The target is a bacterial helix-turn-helix transcriptional regulator.

Target sequence: MDFILRMLMGPWTTYILYNLKTHGPQRFGELRRRVSGISAKMLTERLRTLEGASLVRRHYEATIPPKVTYSLTQRGHELDGVLANLAEIGARWEAEDAAQRSQRTADLKAAD

Starting nanobody, numbered sequentially along the chain: QVQLQESGGGLVQAGGSLRLSCAASGNIFNIDATGWYRQAPGKERELVAGIFRRGSTLYADSVKGRFTISRDNAKNTVYLQMNSLKPEDTAVYYCAVIKRVDEYSDEVLKYWGQGTQVTVSS

Predicted complex (target, then binder):
């Protein structure tokens, strides 16, 4: 348990993994655009860590200029269900919070 | 910082041969690729041939079978052997060195030579 928690607690790590799960193989620039707000340096550091943990595969194409593409490994895909459950929970909480705000607004209007 | 010095250009008859050289100096460790480009008057610069750090090569379709790129690591020099030259090969030929910023990014630093003229007369 400690290993996976330490892996996932790094900034942007879950966001990167979810993006690769959802959109499949991506070039560095595509991934950076989709993980809004991440710096190039931070994305490089996270991808190095994820590759070292065998969660992300780096694919180098010998072109000029070089092309580098990232995807989840088979081990990385073992997290698909976990990431999907996080997304489901997040959507439910957002809907609950929106409904509660609407009910509070309606309650305040009725009291007037 | 990489400095590049091209040589070997000149005037040659159609069907002839030239060998271009690109000598690299300065911070030449970890060069990812070296490429030869050419630019004819009024045209965009185009990649002609490239050689990668691990030795694989690529060529533009217009030069395949006629041009050969090679490297001498002891001299830090890349060569372009140009055979069966045609008037349409007339251009300024540029050497370029490509260094990746790191192994994870697509970002590159590209260093250019000053160019050498190749003129092929009919």
């Amino acid at each position: 348990m400690d290993f996976i928690l330490r892996m996932l607690m790094g900034p942007w790590t879950t966001y990167i993994l979810y993006n690769l799960k959802t959109h499949g193989p991506q070039r560095f620039g595509e991934l950076r655009r989709r993980v809004s707000g991440i710096s190039a340096k931070m994305l490089t550091e996270r991808l190095r860590t994820l590759e070292g943990a065998s969660l992300v595969r780096r694919h180098y194409e010998a072109t000029i200029p070089p092309k580098v593409t990232y995807s989840l490994t088979q081990r990385g895909h073992e997290l698909d269900g976990v990431l999907a459950n996080l997304a489901e929970i997040g959507a439910r909480w957002e809907a609950e919070d929106a409904a509660q705000r609407s009910q509070r607004t309606a309650d305040l209007k009725a009291a007037d | 910082q990489v400095q590049l010095q091209e040589s070997g250009g000149g005037l040659v008859q159609a069907g002839g041969s030239l060998r271009l050289s690109c000598a690299a100096s300065g911070n030449i460790f970890n060069i990812d690729a070296t490429g030869w480009y050419r630019q004819a008057p009024g045209k965009e610069r185009e990649l002609v041939a490239g050689i990668f750090r691990r030795g694989s090569t690529l060529y533009a379709d217009s030069v395949k079978g006629r041009f050969t790129i090679s490297r001498d690591n002891a001299k830090n020099t890349v060569y372009l052997q140009m055979n069966s030259l045609k008037p349409e090969d007339t251009a300024v030929y540029y050497c370029a060195v490509i260094k990746r910023v790191d192994e994870y990014s697509d970002e590159v630093l590209k260093y250019w030579g000053q160019g050498t003229q190749v003129t092929v007369s009919s």

All structures and outcomes here are computed predictions, with no laboratory measurement behind them.

## Step 1: position 104

Arginine in place of the binder's Tyr104, in CDR3, is expected to hurt. The tyrosine lies against target Thr44, Leu47, Arg48, Glu51, Arg58 and Tyr70, with a hydrogen bond to Glu51 and a backbone one to Tyr70. The variant has no reliable placement. Arginine could pair with Glu51, but it gives up the ring and brings positive charge near two target arginines, probably a poor trade. The starting design remains the parent.

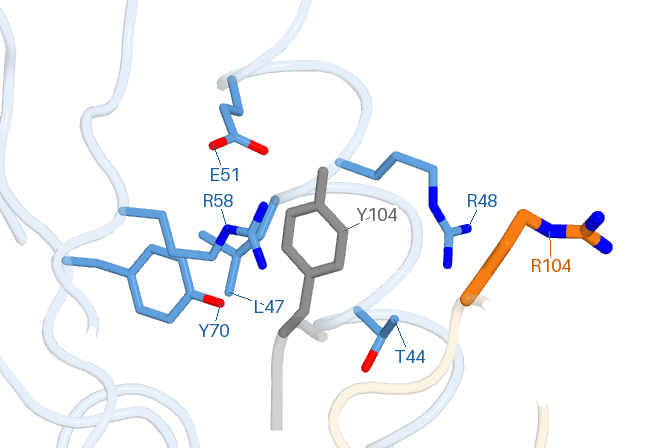
Arginine in place of Tyr104, overlaid on the parent's pose by target Leu47, Arg48, Glu51 and Arg58, with the old side chain gray, the new one orange and target residues blue. These views use one predicted model apiece and draw its polar contacts as dashes; only those that persist from model to model count as bonds in the text.

## Step 2: positions 104 and 105

With serine in place of Tyr104 and valine in place of Ser105, the modelled interface deteriorates sharply. Ser105 touches target Phe28 in the parent, while the variant's pose is uncertain. Serine is probably too small to fill the tyrosine's site, though the two effects cannot be separated here. Neither mutation is kept.

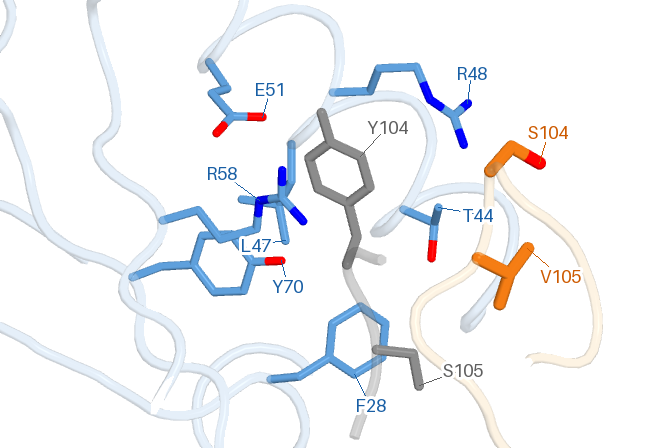
Serine at 104 and valine at 105, overlaid on the parent's pose near target Phe28, Leu47, Arg48 and Tyr70.

## Step 3: positions 102, 106 and 108

Phenylalanine in place of Asp102, glycine in place of Asp106 and threonine in place of Val108 are together predicted to be damaging. In the parent's CDR3, Asp102 only grazes target Thr44, Asp106 forms a salt bridge with Arg27 and a hydrogen bond to the Val68 backbone, and Val108 rests on Pro66. No dependable pose emerges. Losing the carboxylate at 106 and adding polarity beside a proline are both plausible costs. The parent stays.

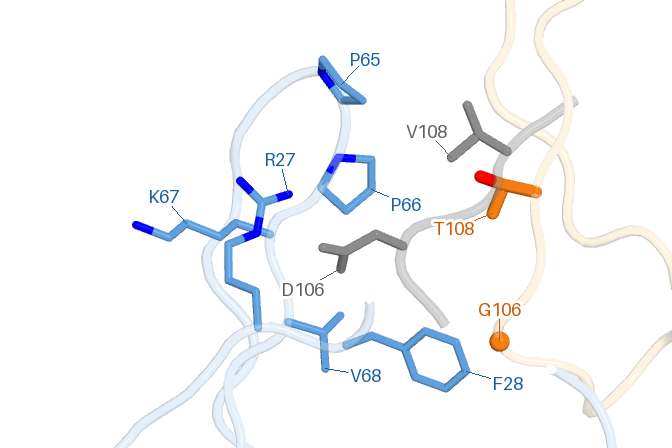
Glycine at 106 and threonine at 108, overlaid on the parent's pose near target Arg27, Pro66 and Val68.

## Step 4: positions 103 and 104

Methionine in place of Glu103, with serine in place of Tyr104, is expected to hurt. Glu103 holds target Arg58 through a salt bridge and a backbone hydrogen bond. The variant, whose position is unresolved, lacks both that negative charge and the neighboring ring, and either loss could matter. The pair is dropped.

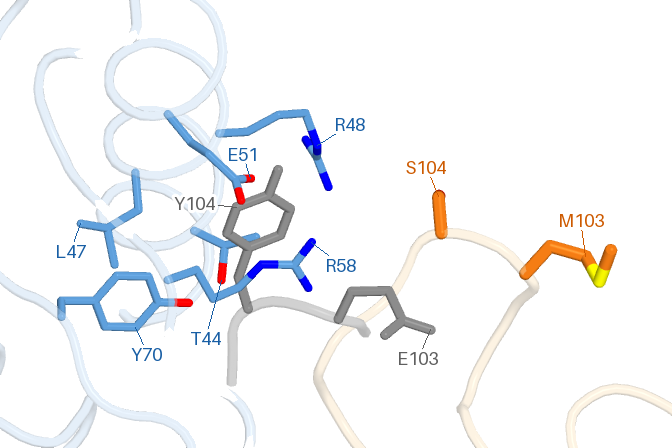
Methionine at 103 and serine at 104, overlaid on the parent's pose near target Arg48, Glu51 and Arg58.

## Step 5: position 104

Phenylalanine in place of Tyr104 is predicted to be tolerated, with no clear gain. Without the hydroxyl, contact with target Glu51 disappears, but the ring still meets Thr44, Leu47, Arg48, Arg58 and Tyr70, and the backbone hydrogen bond survives. This suggests that the ring matters more than the hydroxyl. The parent keeps its tyrosine.

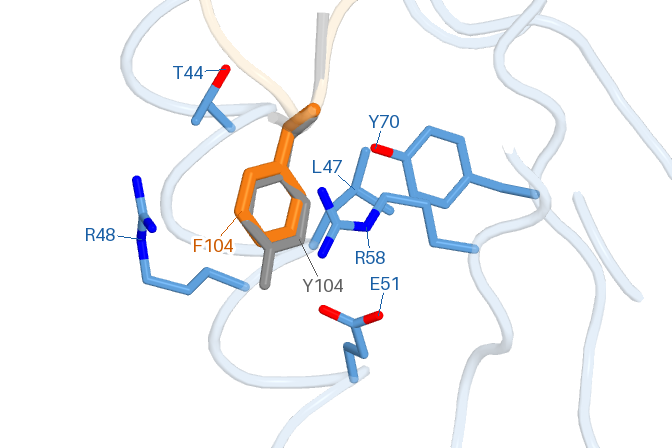
Phenylalanine in place of Tyr104, among target Thr44, Leu47, Arg48, Glu51, Arg58 and Tyr70.

## Step 6: position 52

The binder's CDR2 takes tyrosine in place of Phe52, and the modelled interface deteriorates badly. Phe52 sits against the target loop of Ala62, Thr63 and Ile64, and the variant cannot be placed with confidence. The added hydroxyl may lack room or a polar partner in this largely nonpolar contact. Phenylalanine stays.

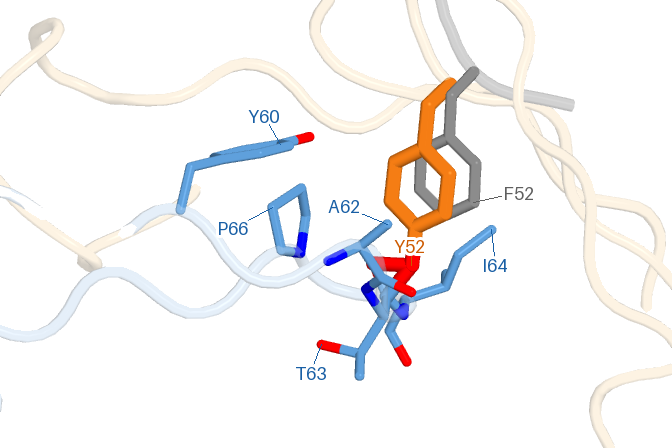
Tyrosine in place of Phe52, beside target Ala62, Thr63 and Ile64.

## Step 7: position 100

Methionine in place of Arg100, in CDR3, is expected to make little difference. The arginine touches target Tyr60 and Pro66 but sits close to the like charge of Arg58. Methionine removes that repulsion and keeps Pro66, yet loses Tyr60, and the salt bridge from binder Glu103 to Arg58 also goes. Gains and losses may cancel. The parent is unchanged.

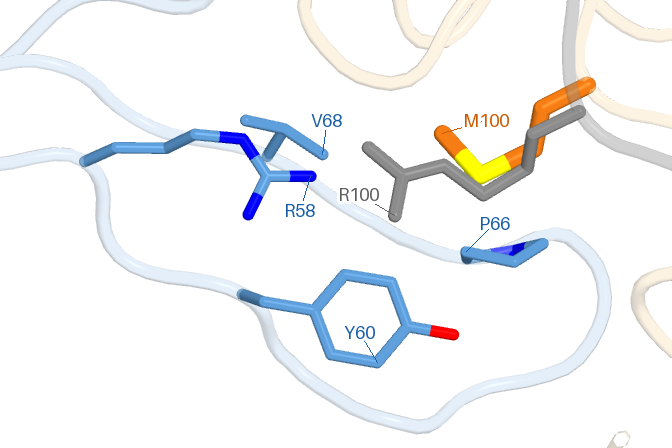
Methionine in place of Arg100, near target Arg58, Tyr60 and Pro66.

## Step 8: position 32

Alanine in place of Asp32, in CDR1, is predicted to be advantageous. Neither side chain makes a lasting contact with the target, and binder Ala33 loses its contact with target Ile64, so the contacts do not explain the gain. An effect on the loop's shape or charge is possible. This variant becomes the parent.

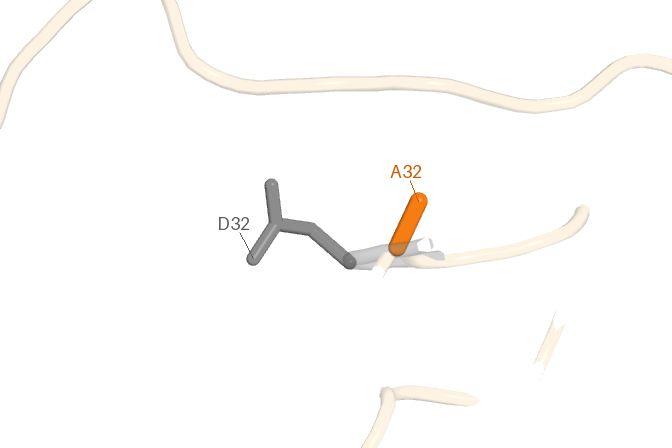
Alanine in place of Asp32, with the old binder overlaid on the new pose and no target residue near enough to draw.

## Step 9: positions 58, 104 and 106

Phenylalanine in place of the binder's Leu58, arginine in place of Tyr104 and proline in place of Asp106 are expected to hurt greatly. Leu58, in CDR2, touches target Thr63 in the parent. The variant has no trustworthy pose. Arginine at 104 is already unfavorable alone, and proline cannot reproduce the salt bridge to target Arg27, but each mutation's share is unknown. None is kept.

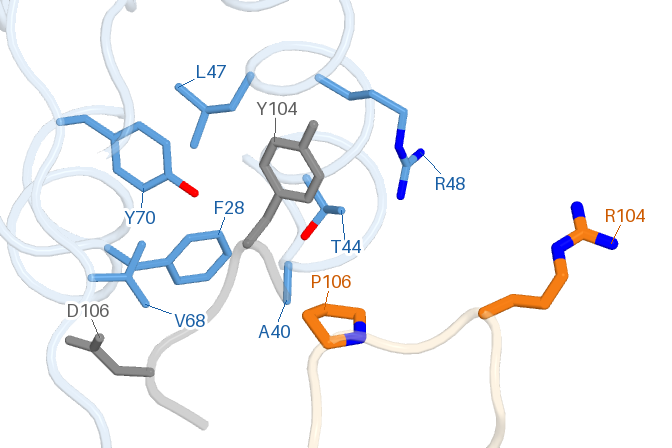
Arginine at 104 and proline at 106, overlaid on the parent's pose near target Phe28, Arg48, Val68 and Tyr70.

## Step 10: position 105

With valine in place of Ser105, the modelled interface deteriorates. Both residues touch target Phe28, so the contacts offer no clear cause. A greasier side chain might seem to suit an aromatic neighbor, but the lost hydroxyl may matter more. Serine is retained.

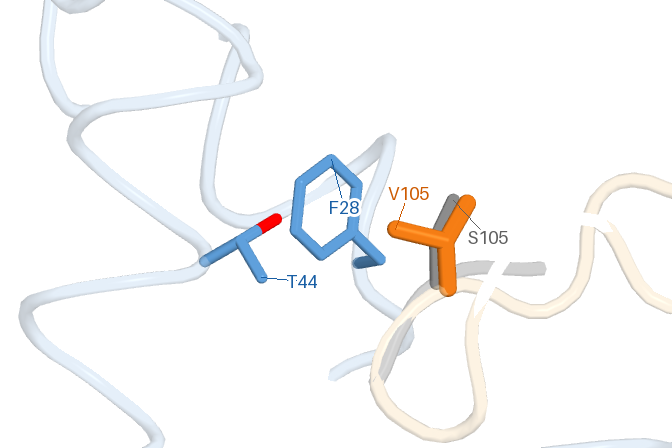
Valine in place of Ser105, beside target Phe28 and Thr44.

## Step 11: positions 105, 109 and 110

Threonine in place of Ser105, lysine in place of Leu109 and phenylalanine in place of Lys110 are together expected to help. Thr105 keeps the contact with target Phe28, with valine's shape but serine's hydroxyl. Position 109 stays clear of the target, while Phe110 reaches Pro65, which the old lysine did not.

Elsewhere, binder Ile98 also gains Pro65 and Ala33 regains Ile64. Binder Arg100 leaves Tyr60 and sits near target Arg58, while Glu103 loses its salt bridge to that arginine. Better nonpolar cover of the target loop may outweigh these costs, though no single mutation can be credited. All three enter the parent.

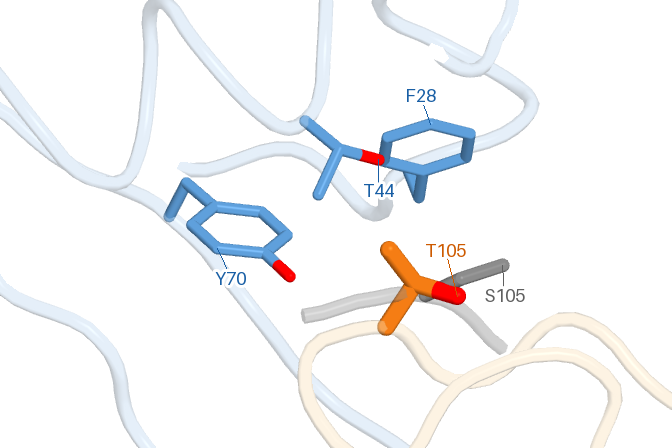
Threonine in place of Ser105, near target Phe28, Thr44 and Tyr70.

## Step 12: positions 100, 104 and 106

Phenylalanine in place of Arg100, phenylalanine in place of Tyr104 and leucine in place of Asp106 are predicted to be severely damaging. The variant's placement is unreliable. Phenylalanine at 104 was tolerated earlier, which points toward the other two mutations, including the loss of Asp106's bonds to target Arg27 and Val68. However, Tyr104 now also hydrogen-bonds to the target's Leu47 backbone, so its hydroxyl may count for more. The parent stands.

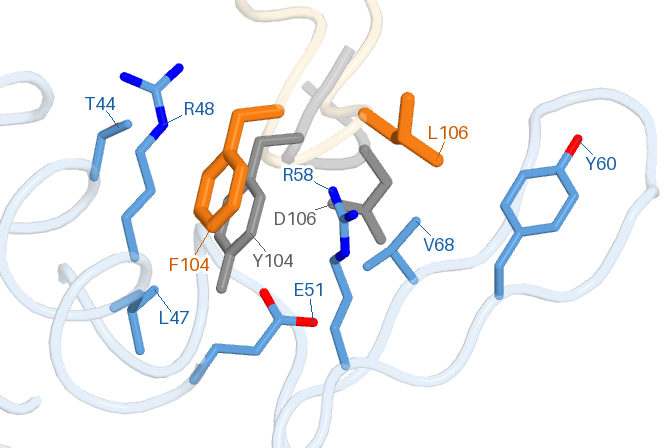
Phenylalanine at 104 and leucine at 106, with target Leu47, Glu51, Arg58 and Val68.

## Step 13: position 108

Tryptophan in place of Val108 makes the modelled interface deteriorate steeply. The compact valine fits against target Pro65 and Pro66, whereas the variant finds no convincing pose. The indole is probably too bulky beside this rigid stretch of loop. Valine stays.

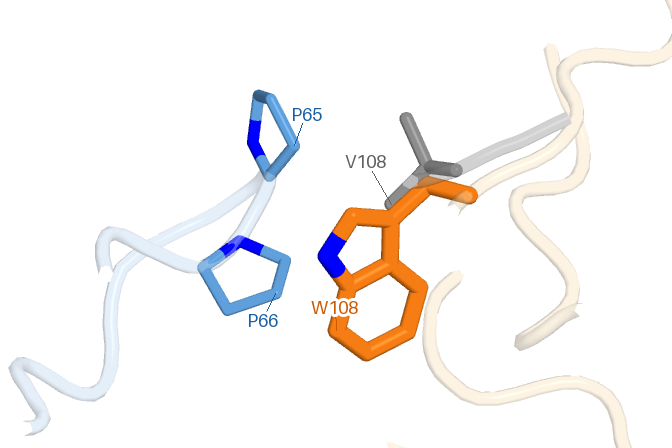
Tryptophan in place of Val108, overlaid on the parent's pose by target Pro65 and Pro66.

## Step 14: positions 104 and 105

Glutamine in place of Tyr104, with tyrosine in place of Thr105, is expected to hurt considerably. The parent's contacts cannot be confirmed in this poorly placed variant. A ring at 105 apparently does not make up for removing the one at 104, and it might crowd target Phe28. Both mutations are discarded.

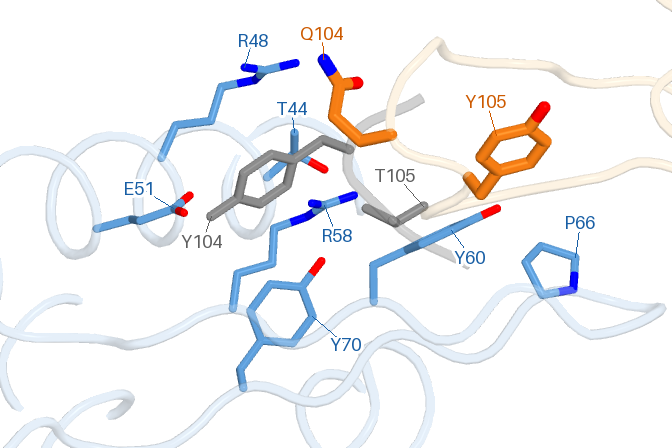
Glutamine at 104 and tyrosine at 105, overlaid on the parent's pose near target Thr44, Arg48, Arg58 and Tyr70.

## Step 15: positions 58 and 103

With methionine in place of the binder's Leu58 and aspartate in place of Glu103, the modelled interface improves. Methionine touches target Thr63 and Ile64, as leucine does in the parent. The shorter acid at 103 exchanges a backbone hydrogen bond with target Arg58 for a salt bridge with Arg48, and binder Tyr104 gains a hydrogen bond to the Arg48 backbone. This closer hold on the helix is a plausible reason, although neither mutation is tried alone. Both are carried forward.

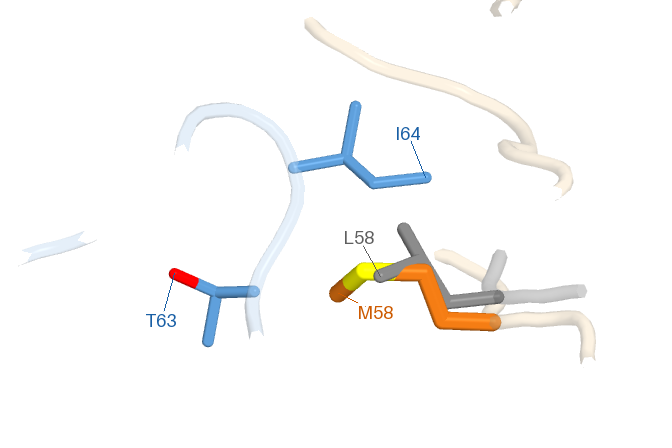
Methionine in place of the binder's Leu58, against target Thr63 and Ile64.

## Step 16: positions 100, 104 and 105

Methionine in place of Arg100, leucine in place of Tyr104 and asparagine in place of Thr105 are predicted to be highly damaging. The variant's pose is in doubt. Leucine is nonpolar but has neither the tyrosine's flat face nor its hydroxyl, so it probably fits poorly between target Leu47, Arg48 and Arg58. The other mutations may contribute, and all are set aside.

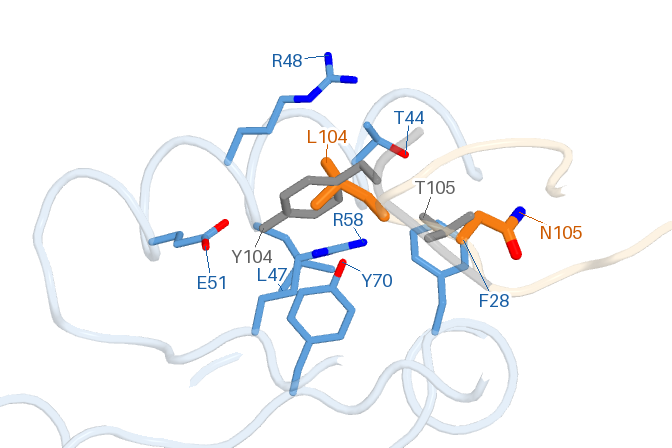
Leucine at 104 and asparagine at 105, with target Phe28, Leu47, Arg48 and Arg58.

## Step 17: positions 33, 34 and 110

Tyrosine in place of each of the binder's Ala33, Thr34 and Phe110 is expected to hurt badly. In CDR1, Tyr33 still touches target Ile64, but Tyr34 loses the threonine's marginal contact with it. Tyr110 no longer reaches Pro65. Binder Phe52 also comes away from Ala62 and Thr63, and Ile98 from Ile64, suggesting that the added bulk displaces the target loop. The parent is retained.

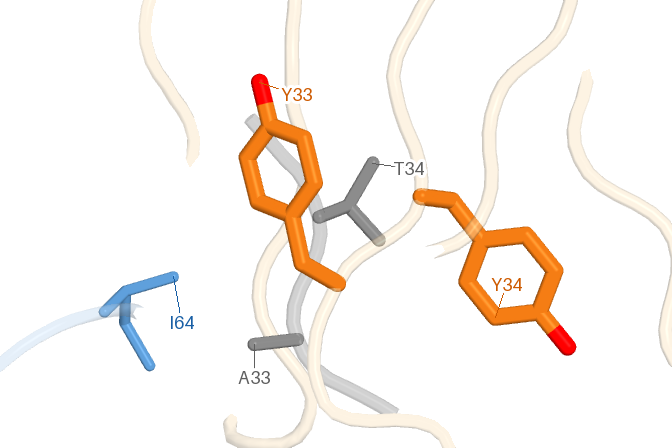
Tyrosines in place of Ala33 and Thr34, near target Ile64.

## Step 18: position 104

Glutamine in place of Tyr104, now alone, is predicted to be very damaging. No reliable pose remains. Glutamine can form hydrogen bonds, but probably cannot replace the ring's broad contact with target Thr44, Leu47, Arg48, Arg58 and Tyr70. Tyrosine stays.

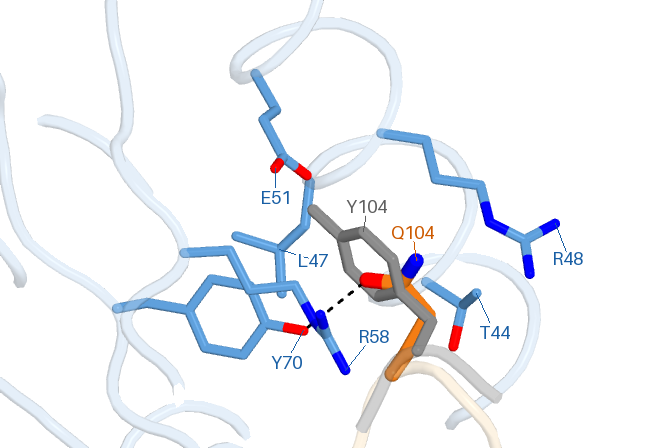
Glutamine in place of Tyr104, among target Leu47, Arg48, Glu51, Arg58 and Tyr70.

## Step 19: position 100

With leucine in place of Arg100, the modelled interface deteriorates markedly. Leucine keeps the contact with target Pro66 and removes the like charge near Arg58, so the contacts do not account for the decline. Methionine was neutral in an earlier parent, which hints that a long, unbranched side chain suits this position. Arginine is kept.

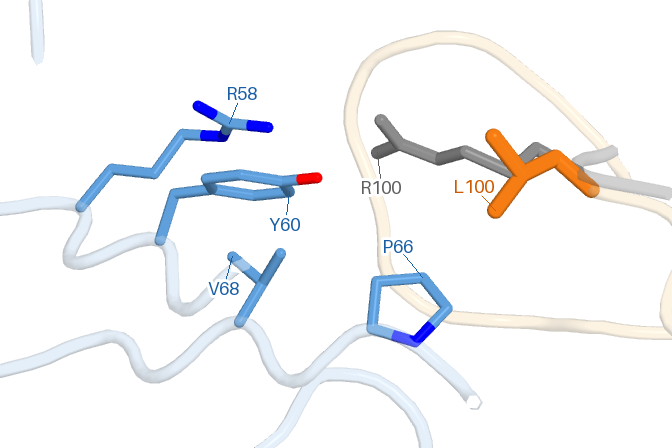
Leucine in place of Arg100, near target Arg58, Tyr60, Pro66 and Val68.

## The best design and what the predictions favor

The overall best comes from step 15 and carries Ala32, Met58, Asp103, Thr105, Lys109 and Phe110. Its modelled interface is confident and far better than the starting one.

Final sequence: QVQLQESGGGLVQAGGSLRLSCAASGNIFNIAATGWYRQAPGKERELVAGIFRRGSTMYADSVKGRFTISRDNAKNTVYLQMNSLKPEDTAVYYCAVIKRVDDYTDEVKFYWGQGTQVTVSS

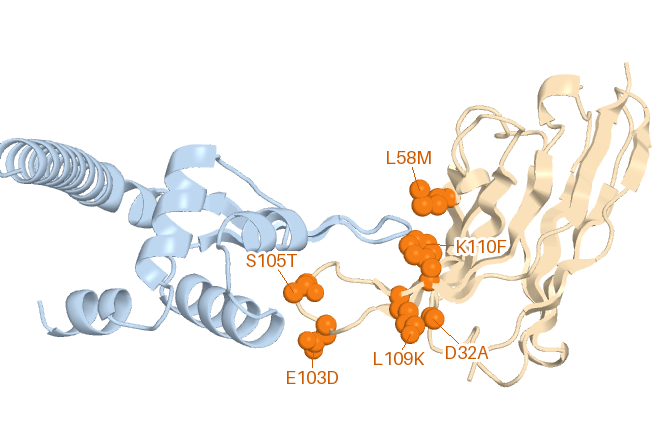
The whole final complex, with the target pale blue, the binder pale orange and the side chains that differ from the start as orange spheres.

The predictions favor an aromatic ring at binder position 104, set among target Thr44, Leu47, Arg48, Arg58 and Tyr70. Tyrosine adds hydrogen bonds, although phenylalanine is tolerated in the starting design. Around it, the favored design has aspartates at 103 and 106, facing target Arg48 and Arg27, and a small hydroxyl-bearing residue at 105 beside Phe28. The value of those acids is inferred from contacts, since neither position is changed alone.

The target loop from Ala62 to Pro66 appears to want closely fitted nonpolar side chains, supplied by binder Ala33, framework Leu47, Phe52, Met58, Ile98, Val108 and Phe110. Away from the contacts, alanine is favored over aspartate at 32.

The predictions argue against nonaromatic residues at 104, tyrosine at 52, valine at 105, tryptophan at 108 and leucine at 100, as well as tyrosines at 33, 34 and 110 together. Removing the apparent repulsion between binder Arg100 and target Arg58 brings no predicted gain.